User: The target is ribosomal silencing factor RsfS.

Target sequence: MEVVEIAKIAQQALEDKMGEDIKVLDLKGISNIADYFVIASGNNVNHLRAMADEVEQKLFKVGVKLHHSEGYSVATWILLDFGNILVHLFNKEQREFYSLDHLWGDAKNV

Starting nanobody, numbered sequentially: QVQLVETGGGLVQPGGSLRLSCTASGFTFSDYMMTWYRQAPGKQRELVAVIYYDGDSTNYTDSVRGRFTISRDNTKNMVYLQMNSLKPEDTAVYYCNVLTSNSWGQGTQVTVSS

A model of the two together, with the target as the first chain:
């Protein structure tokens, strides 16, 4: 399975959980941390956790395991690292989303 | 328990430089993305810079890009913010953070004034 297809599955998982402002960014040639970022916003702690859970569950079903995560308990900014894919989930009320989105402005939308 | 202690702030003239340090404990520092934030009086806290656990992947908010540099030393559990070409609008309390913590250190005051 191509890495971009994995990113699209993560995107769909976020859409299924009503994630907002979902973006897929191509980081190849910009950063070695991942091939793609998948970025989304949620409304509150419970929403962010549900989005994170859905992404992990959907990717697990296609053989992609979660390697590392940060922020699930506090749930104002959650990072999920699947190796070639990093997922960033932001609580839109505590708004670093626009700034982080803008920070990776050299990355192409997919 | 996560502890974050910021140092290196001070009073500096426009165009000057400061280097901020953050000492981190209570978690496996080398496994985590680290961040710097700042809060000016009467304003919301804002993200300034991020550094990922690979030590090489960094990014910055537009207002500081090209002037500030984030770095880390995993052997000392420290993250740094080198601030060059300082402007009055950089005046703020600066904080480091990690996503597993919902508490903040005392921060370090940076004042840029002639």
């Amino acid at each position: 399975m191509e890495v971009v297809e994995i990113a699209k599955i993560a995107q769909q998982a976020l859409e299924d959980k009503m994630g907002e402002d979902i973006k897929v960014l191509d980081l190849k040639g910009i950063s070695n941390i991942a091939d793609y970022f998948v970025i989304a916003s949620g409304n509150n702690v419970n929403h962010l956790r549900a989005m994170a859970d859905e992404v992990e569950q959907k990717l697990f079903k296609v053989g992609v395991k979660l390697h590392h995560s940060e922020g699930y308990s506090v749930a104002t900014w959650i990072l999920l690292d699947f190796g070639n894919i990093l997922v960033h989930l932001f609580n839109k009320e505590q708004r670093e989303f626009y700034s982080l989105d803008h920070l990776w402005g050299d990355a192409k939308n997919v | 328990q996560v502890q974050l202690v910021e140092t290196g702030g001070g009073l500096v003239q426009p165009g000057g430089s400061l280097r901020l340090s953050c000492t981190a404990s209570g978690f496996t520092f080398s496994d985590y993305m680290m961040t710097w934030y700042r809060q000016a009086p009467g304003k919301q806290r804002e993200l300034v810079a991020v550094i990922y656990y690979d030590g090489d992947s960094t990014n910055y908010t537009d207002s500081v890009r090209g002037r500030f540099t984030i770095s880390r030393d995993n052997t000392k559990n420290m993250v740094y913010l080198q601030m060059n070409s300082l402007k009055p609008e950089d005046t703020a309390v600066y904080y480091c953070n990690v996503l597993t913590s919902n508490s903040w250190g005392q921060g370090t005051q940076v004042t840029v004034s002639s």

Every structure and outcome here comes from a computed prediction, not a laboratory measurement.

The first trial changes the binder's CDR2, Val50 to Asn and Asn59 to Gly. What happens?

Model: Val50 grazes target Trp77, while Asn59 lies against target Leu103 and Trp104 and hydrogen-bonds to the Leu103 backbone. Predicted binding is about unchanged, so the starting design remains the parent. Asn50 skims Trp77 and Leu103, and Gly59 only brushes Leu103, suggesting that Asn59's bond contributes little.

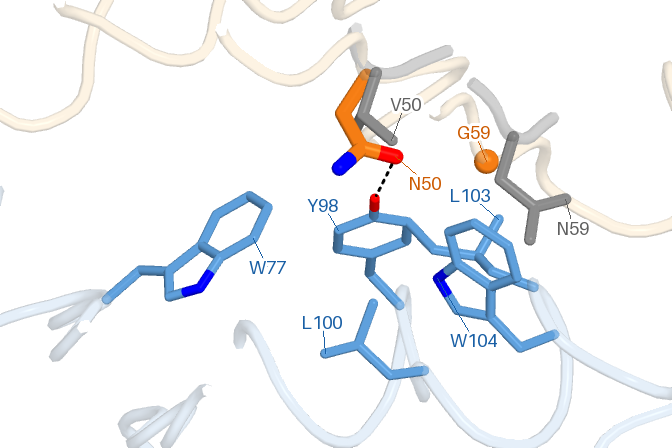
Val50 to Asn and Asn59 to Gly near target Trp77, Leu103 and Trp104, with old side chains gray, new ones orange and target residues blue. Throughout, dashed lines are the polar contacts of just the one model drawn; the text counts only contacts that most of the models share.

User: What about Tyr32 to His in CDR1, with Asn59 to Asp?

Model: Tyr32 rests on target Glu70, and Asn59 on Leu103 and Trp104. Predicted affinity holds roughly steady, and the parent stays. Both replacements keep those neighbors, and Asp59 bonds to the Trp104 backbone instead, probably an even trade.

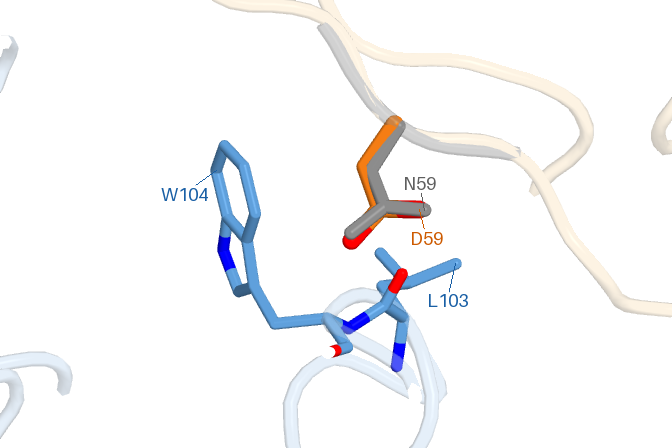
Asn59 to Asp beside target Leu103 and Trp104.

User: And Tyr52 to Ile with Asn59 to Leu, both in CDR2?

Model: Tyr52 sits among target Ile33, Phe37, Leu86, His88 and Trp104, hydrogen-bonding to His88, while Asn59 meets Leu103 and Trp104. The result is a large predicted loss. Ile52 keeps only Ile33, Leu59 shifts to Ile33 and Phe37, and binder Tyr53 and Asp54 lose contacts. Isoleucine probably cannot fill the ring's largely hydrophobic pocket.

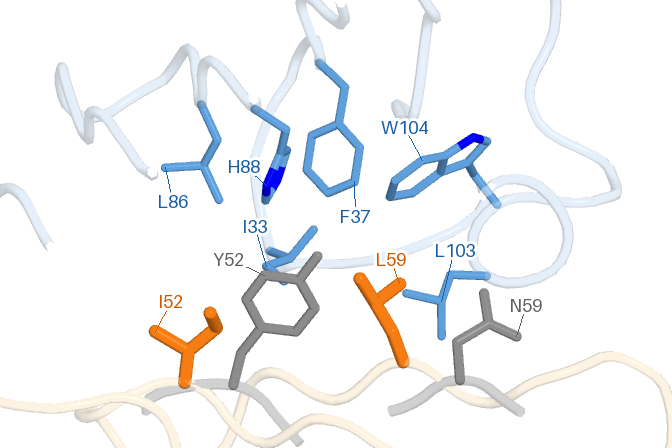
Tyr52 to Ile and Asn59 to Leu near target Ile33, Phe37 and Trp104.

User: Next come Tyr32 to Ser and Tyr52 to Phe.

Model: Tyr32 leans on target Glu70, and Tyr52 fills that pocket, bonded to His88. Predicted binding is improved, and this becomes the parent. Ser32 hardly reaches Glu70, while Phe52 keeps Ile33, Leu86, His88 and Trp104 without the bond. Burying a ring with no hydroxyl may cost less, but neither mutation is isolated.

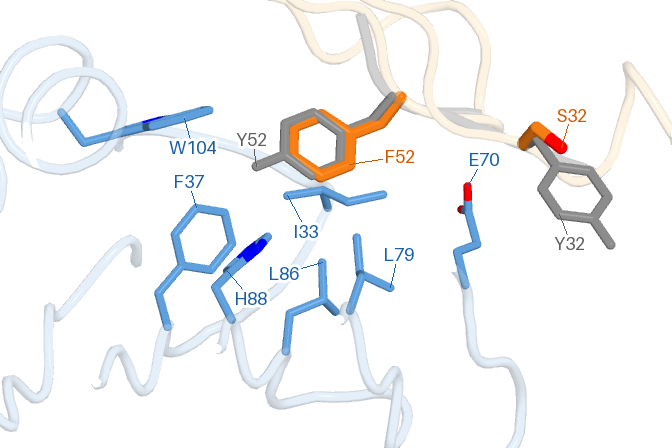
Tyr32 to Ser and Tyr52 to Phe near target Glu70, Ile33, His88 and Trp104.

User: How about Asp31 to Phe in CDR1 and Ser57 to Val in CDR2?

Model: Asp31's backbone hydrogen-bonds to target His68, and Ser57 touches target Ile33. Predicted affinity falls sharply. The variant has no reliable modelled placement, so contacts cannot explain the loss.

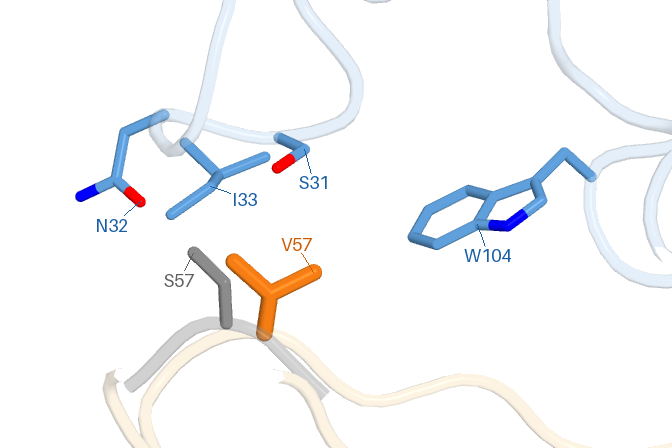
Ser57 to Val near target Ser31 and Ile33.

User: What if Ser57 to Gly accompanies Asn59 to Asp?

Model: Ser57 contacts target Ile33, and Asn59 bonds to the Leu103 backbone beside Trp104. Predicted binding is greatly reduced. Gly57 scarcely meets Ile33, and Asp59 finds no stable partner. Since the starting design tolerates Asp59, glycine may be loosening the loop.

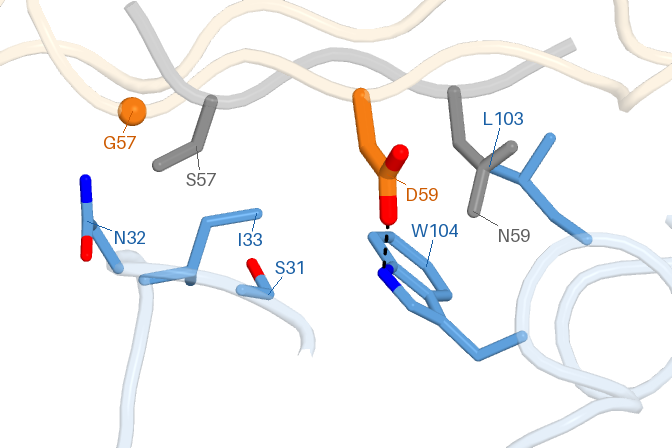
Ser57 to Gly and Asn59 to Asp near target Ile33, Leu103 and Trp104.

User: And Ser32 to Ala with Tyr53 to Met?

Model: Ser32 grazes target Glu70, while Tyr53 in CDR2 lies against target His68 and Leu79 and hydrogen-bonds to Asp81. This variant is far inferior by the score. Ala32 still grazes Glu70, but Met53 makes only glancing contacts, probably because it offers neither a flat ring nor a hydroxyl for Asp81.

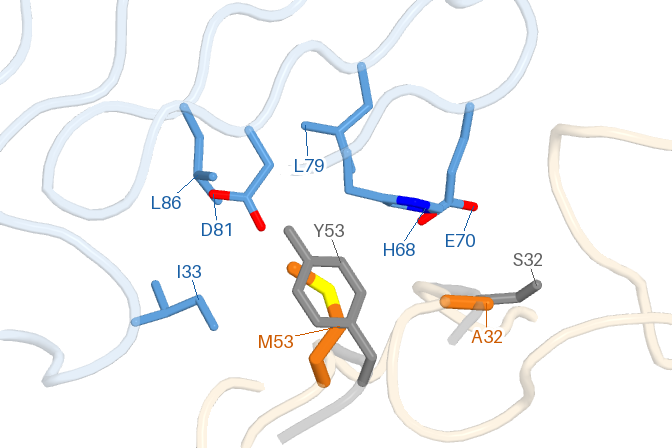
Ser32 to Ala and Tyr53 to Met near target His68, Glu70, Leu79 and Asp81.

User: What do Ser32 to Asp and Phe52 to Leu do?

Model: Ser32 sits lightly by target Glu70, and Phe52 nestles among Ile33, Leu86, His88 and Trp104. Predicted affinity decreases steeply, and no convincing complex emerges. Asp32 might repel Glu70 and leucine might underfill the pocket, but both ideas are conjecture.

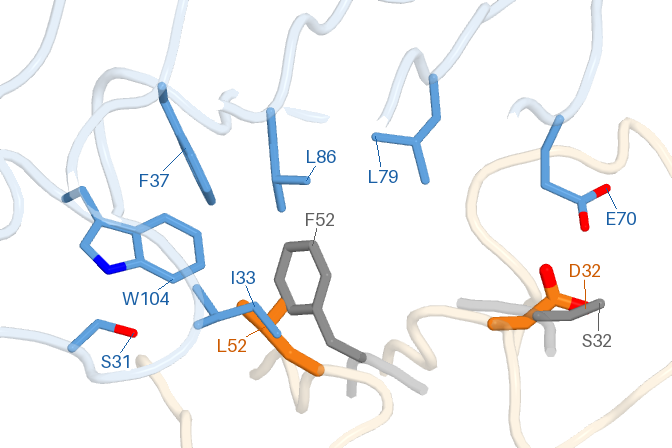
Ser32 to Asp and Phe52 to Leu near target Glu70, Ile33 and Trp104.

User: The next trial pairs Asp54 to Phe in CDR2 with Leu99 to Val in CDR3.

Model: Asp54 touches target Ile33, and Leu99 spans target Glu70 and Trp77. A large predicted loss follows. Phe54 keeps Ile33, Val99 holds only Trp77, and binder Phe52 loses His88. Valine may be too short, even though binder Thr100 picks up Glu70 and Gly71.

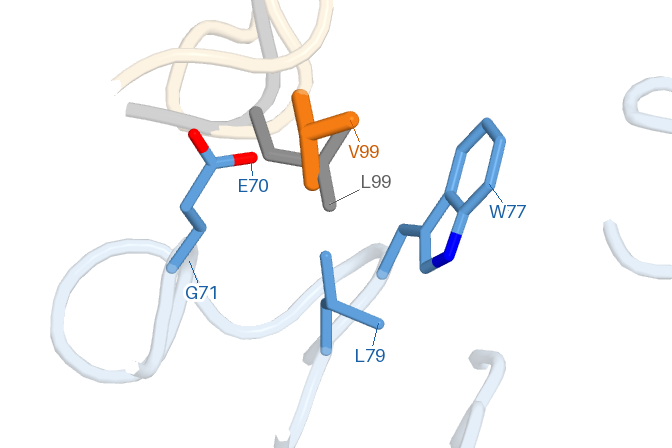
Leu99 to Val beside target Glu70 and Trp77.

User: How do Leu99 to Gly and Thr100 to Gln fare in CDR3?

Model: Leu99 covers target Glu70 and Trp77, while Thr100 skims Gly71 and Val74. Predicted binding is much reduced. Gln100 reaches Glu70, but Gly99 hardly meets Trp77, likely leaving a gap beside that ring.

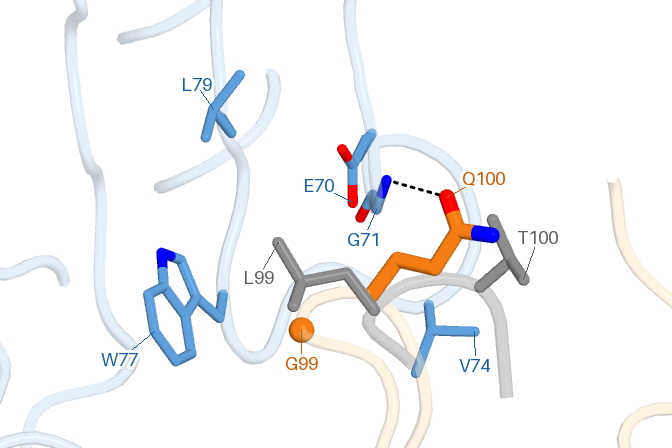
Leu99 to Gly and Thr100 to Gln near target Glu70, Val74 and Trp77.

User: And Ser32 to Ile with Phe52 to Trp?

Model: Ser32 brushes target Glu70, and Phe52 occupies the pocket by His88. Predicted affinity falls a long way. Ile32 presses on Glu70, while Trp52 contacts Ile33, Phe37 and Trp104 but misses Leu86 and His88. The double ring may be too bulky to seat fully.

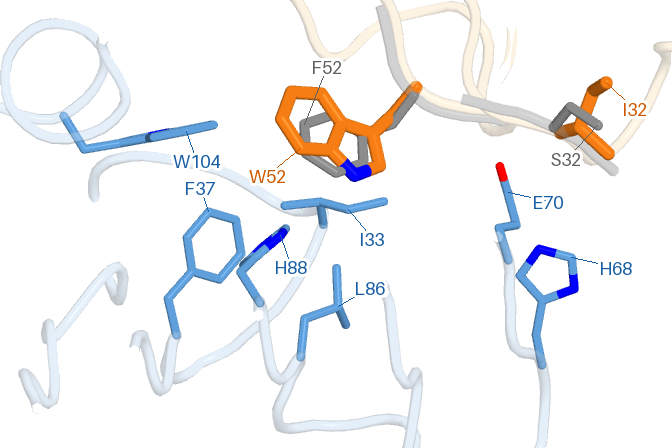
Ser32 to Ile and Phe52 to Trp near target Glu70, Leu86, His88 and Trp104.

User: What about Asn59 to Gln, plus Ser101 to Arg in CDR3?

Model: Asn59 bonds to the backbone of target Leu103, and Ser101 grazes target Val74. Predicted affinity decreases. Gln59 stays against Leu103 and Trp104 without the bond, and Arg101 makes no lasting contact. That bond is dispensable in the first trial, so the cause is unclear.

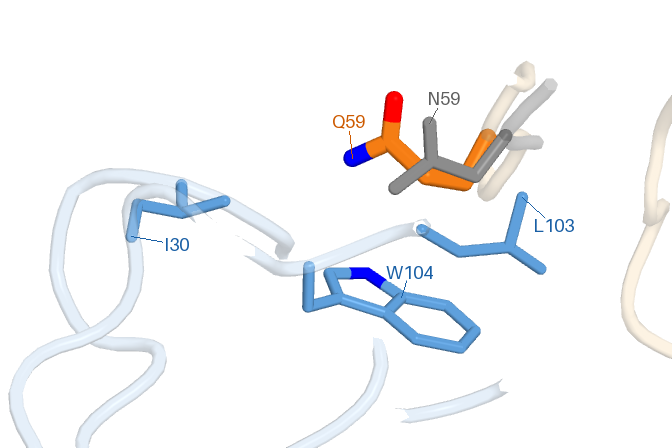
Asn59 to Gln beside target Leu103 and Trp104.

User: Next are Asp31 to Gly and Leu99 to Ala.

Model: Asp31's backbone bonds to target His68, and Leu99 lies across Glu70 and Trp77. The variant is far inferior by the score. Gly31 preserves the bond, but Ala99 retains only Trp77, binder Phe52 loses His88, and binder Asn102 loses Val74. Shortening residue 99 plausibly shifts the whole fit.

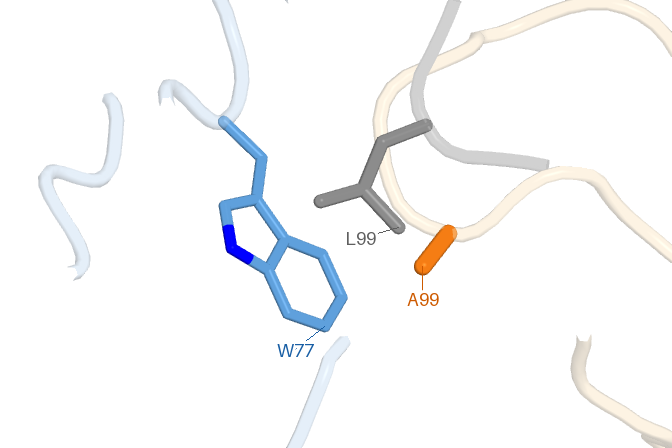
Leu99 to Ala beside target Trp77, with the old binder laid onto the new pose.

User: What comes of Asn59 to Phe, with Asn102 to Tyr in CDR3?

Model: Asn59 meets target Leu103 and Trp104, bonding to the Leu103 backbone, and Asn102 touches target Val74. Predicted affinity rises, making this the parent. Phe59 extends over Leu27, Phe37, Leu103 and Trp104, and Tyr102 covers Ser73 and Val74. Binder Ser57 and Arg65 gain hydrogen bonds to target Ser31 and the His102 backbone, respectively. Wider hydrophobic burial probably helps, though the credit cannot be divided.

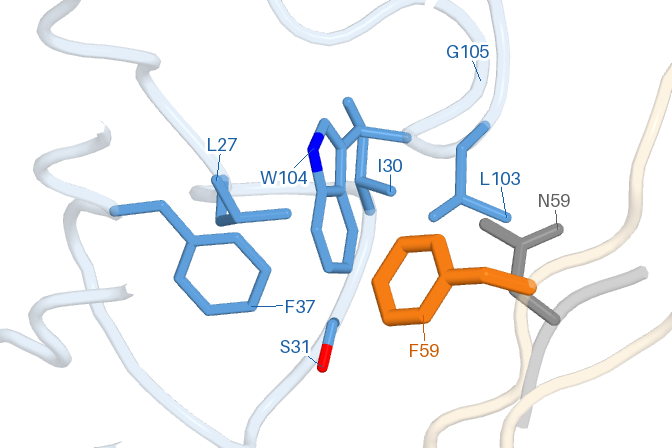
Asn59 to Phe among target Leu27, Phe37, Leu103 and Trp104.

User: How about Ser32 to Tyr and Tyr53 to Ile?

Model: Ser32 skims target Glu70, while Tyr53 contacts Ile33, His68 and Leu79 and bonds to Asp81. The predicted loss is large, with no dependable docking to inspect. The starting design accommodates Tyr32, so suspicion falls on removing Tyr53's ring and hydroxyl.

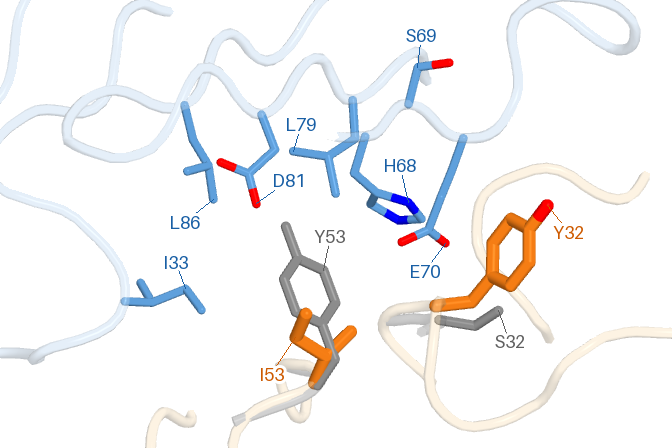
Ser32 to Tyr and Tyr53 to Ile near target His68, Glu70 and Asp81, with the variant laid onto the parent's pose.

User: And Phe52 to Tyr with Leu99 to Met?

Model: Phe52 now touches target Ile33, Phe37, Leu86, His88 and Trp104, and Leu99 touches Glu70 and Trp77. Predicted binding is reduced. Tyr52 hydrogen-bonds to His88 and Trp104, and Met99 adds Ile78 and Leu79, but binder Met33 loses Leu79 and Phe59 loses Phe37. The larger reach may displace well-seated neighbors.

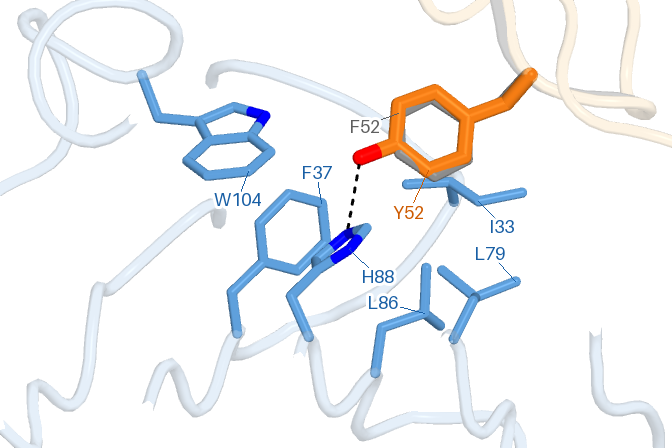
Phe52 to Tyr among target Phe37, His88 and Trp104.

User: What do Ser32 to Arg and Tyr53 to Phe bring?

Model: Ser32 grazes target Glu70, and Tyr53 bonds to Asp81 beside Ile33, His68 and Leu79. They bring a predicted loss. Arg32 lies against Glu70, but Phe53 keeps only Ile33 and His68, and binder Asp31 loses its His68 bond. Pairing opposite charges apparently fails to offset the missing hydrogen bonds.

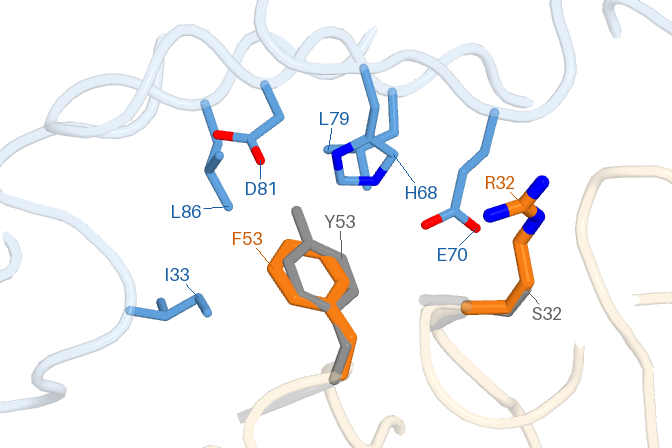
Ser32 to Arg and Tyr53 to Phe near target His68, Glu70 and Asp81.

User: What if Tyr53 to Phe comes with Asp54 to Gly?

Model: Both old residues touch target Ile33, and Tyr53 also holds His68, Leu79 and Asp81. Predicted affinity decreases sharply. Phe53 keeps His68 and Leu79, while Gly54 has no consistent contact. Losing Ile33 at both positions probably compounds the missing Asp81 bond.

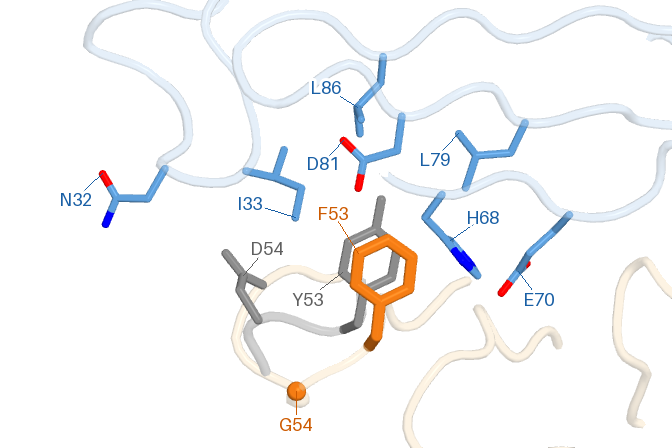
Tyr53 to Phe and Asp54 to Gly near target Ile33, His68, Leu79 and Asp81.

User: And Ser57 to Pro with Leu99 to Lys?

Model: Ser57 bonds to target Ser31 and touches Ile33, while Leu99 rests on Glu70 and Trp77. Predicted binding is greatly reduced, and the binder's placement becomes uncertain. Proline might distort CDR2, or lysine's charge might suit the Trp77 surface poorly.

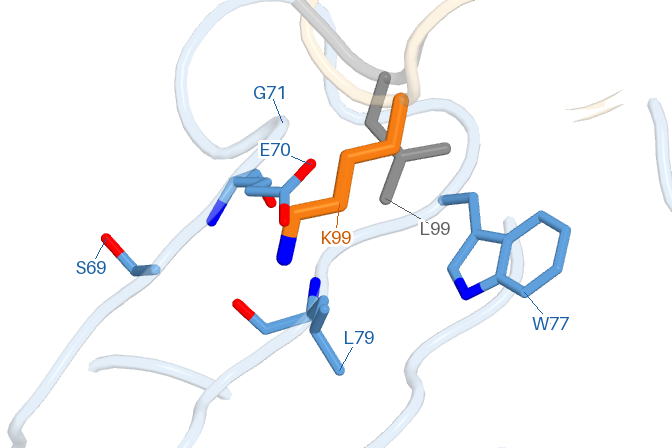
Leu99 to Lys near target Glu70 and Trp77, with the variant laid onto the parent's pose.

User: Which design is best overall, and what does this target want?

Model: The best carries Tyr32 to Ser, Tyr52 to Phe, Asn59 to Phe and Asn102 to Tyr. It is far superior to the start by the score, with a confidently modelled interface.

Final sequence: QVQLVETGGGLVQPGGSLRLSCTASGFTFSDSMMTWYRQAPGKQRELVAVIFYDGDSTFYTDSVRGRFTISRDNTKNMVYLQMNSLKPEDTAVYYCNVLTSYSWGQGTQVTVSS

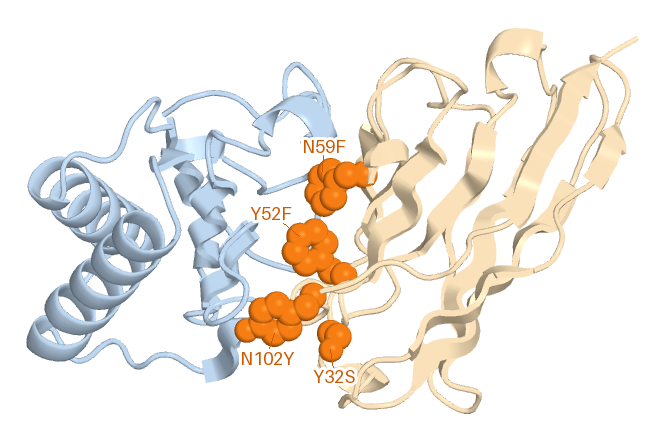
The whole final complex, with the target pale blue, the binder pale orange and side chains that differ from the start as orange spheres.

The predictions favor phenylalanine at binder positions 52 and 59, covering the hydrophobic surface around target Ile33, Phe37, Leu103 and Trp104. They favor Tyr53, with its ring on target His68 and Leu79 and its hydroxyl on Asp81, and a leucine at 99 spanning target Glu70 and Trp77. Around this core, binder Asp54 and Ser57 flank target Ile33, Tyr102 covers target Ser73 and Val74, and a small serine suffices at 32.

Because mutations come in pairs, individual preferences remain inferences. The predictions disfavor aliphatic residues or tryptophan at 52, removing the hydroxyl or ring at 53, shortening or charging 99, and glycine at 54 or 57. Extra contacts alone do not ensure a predicted gain when neighboring side chains lose theirs.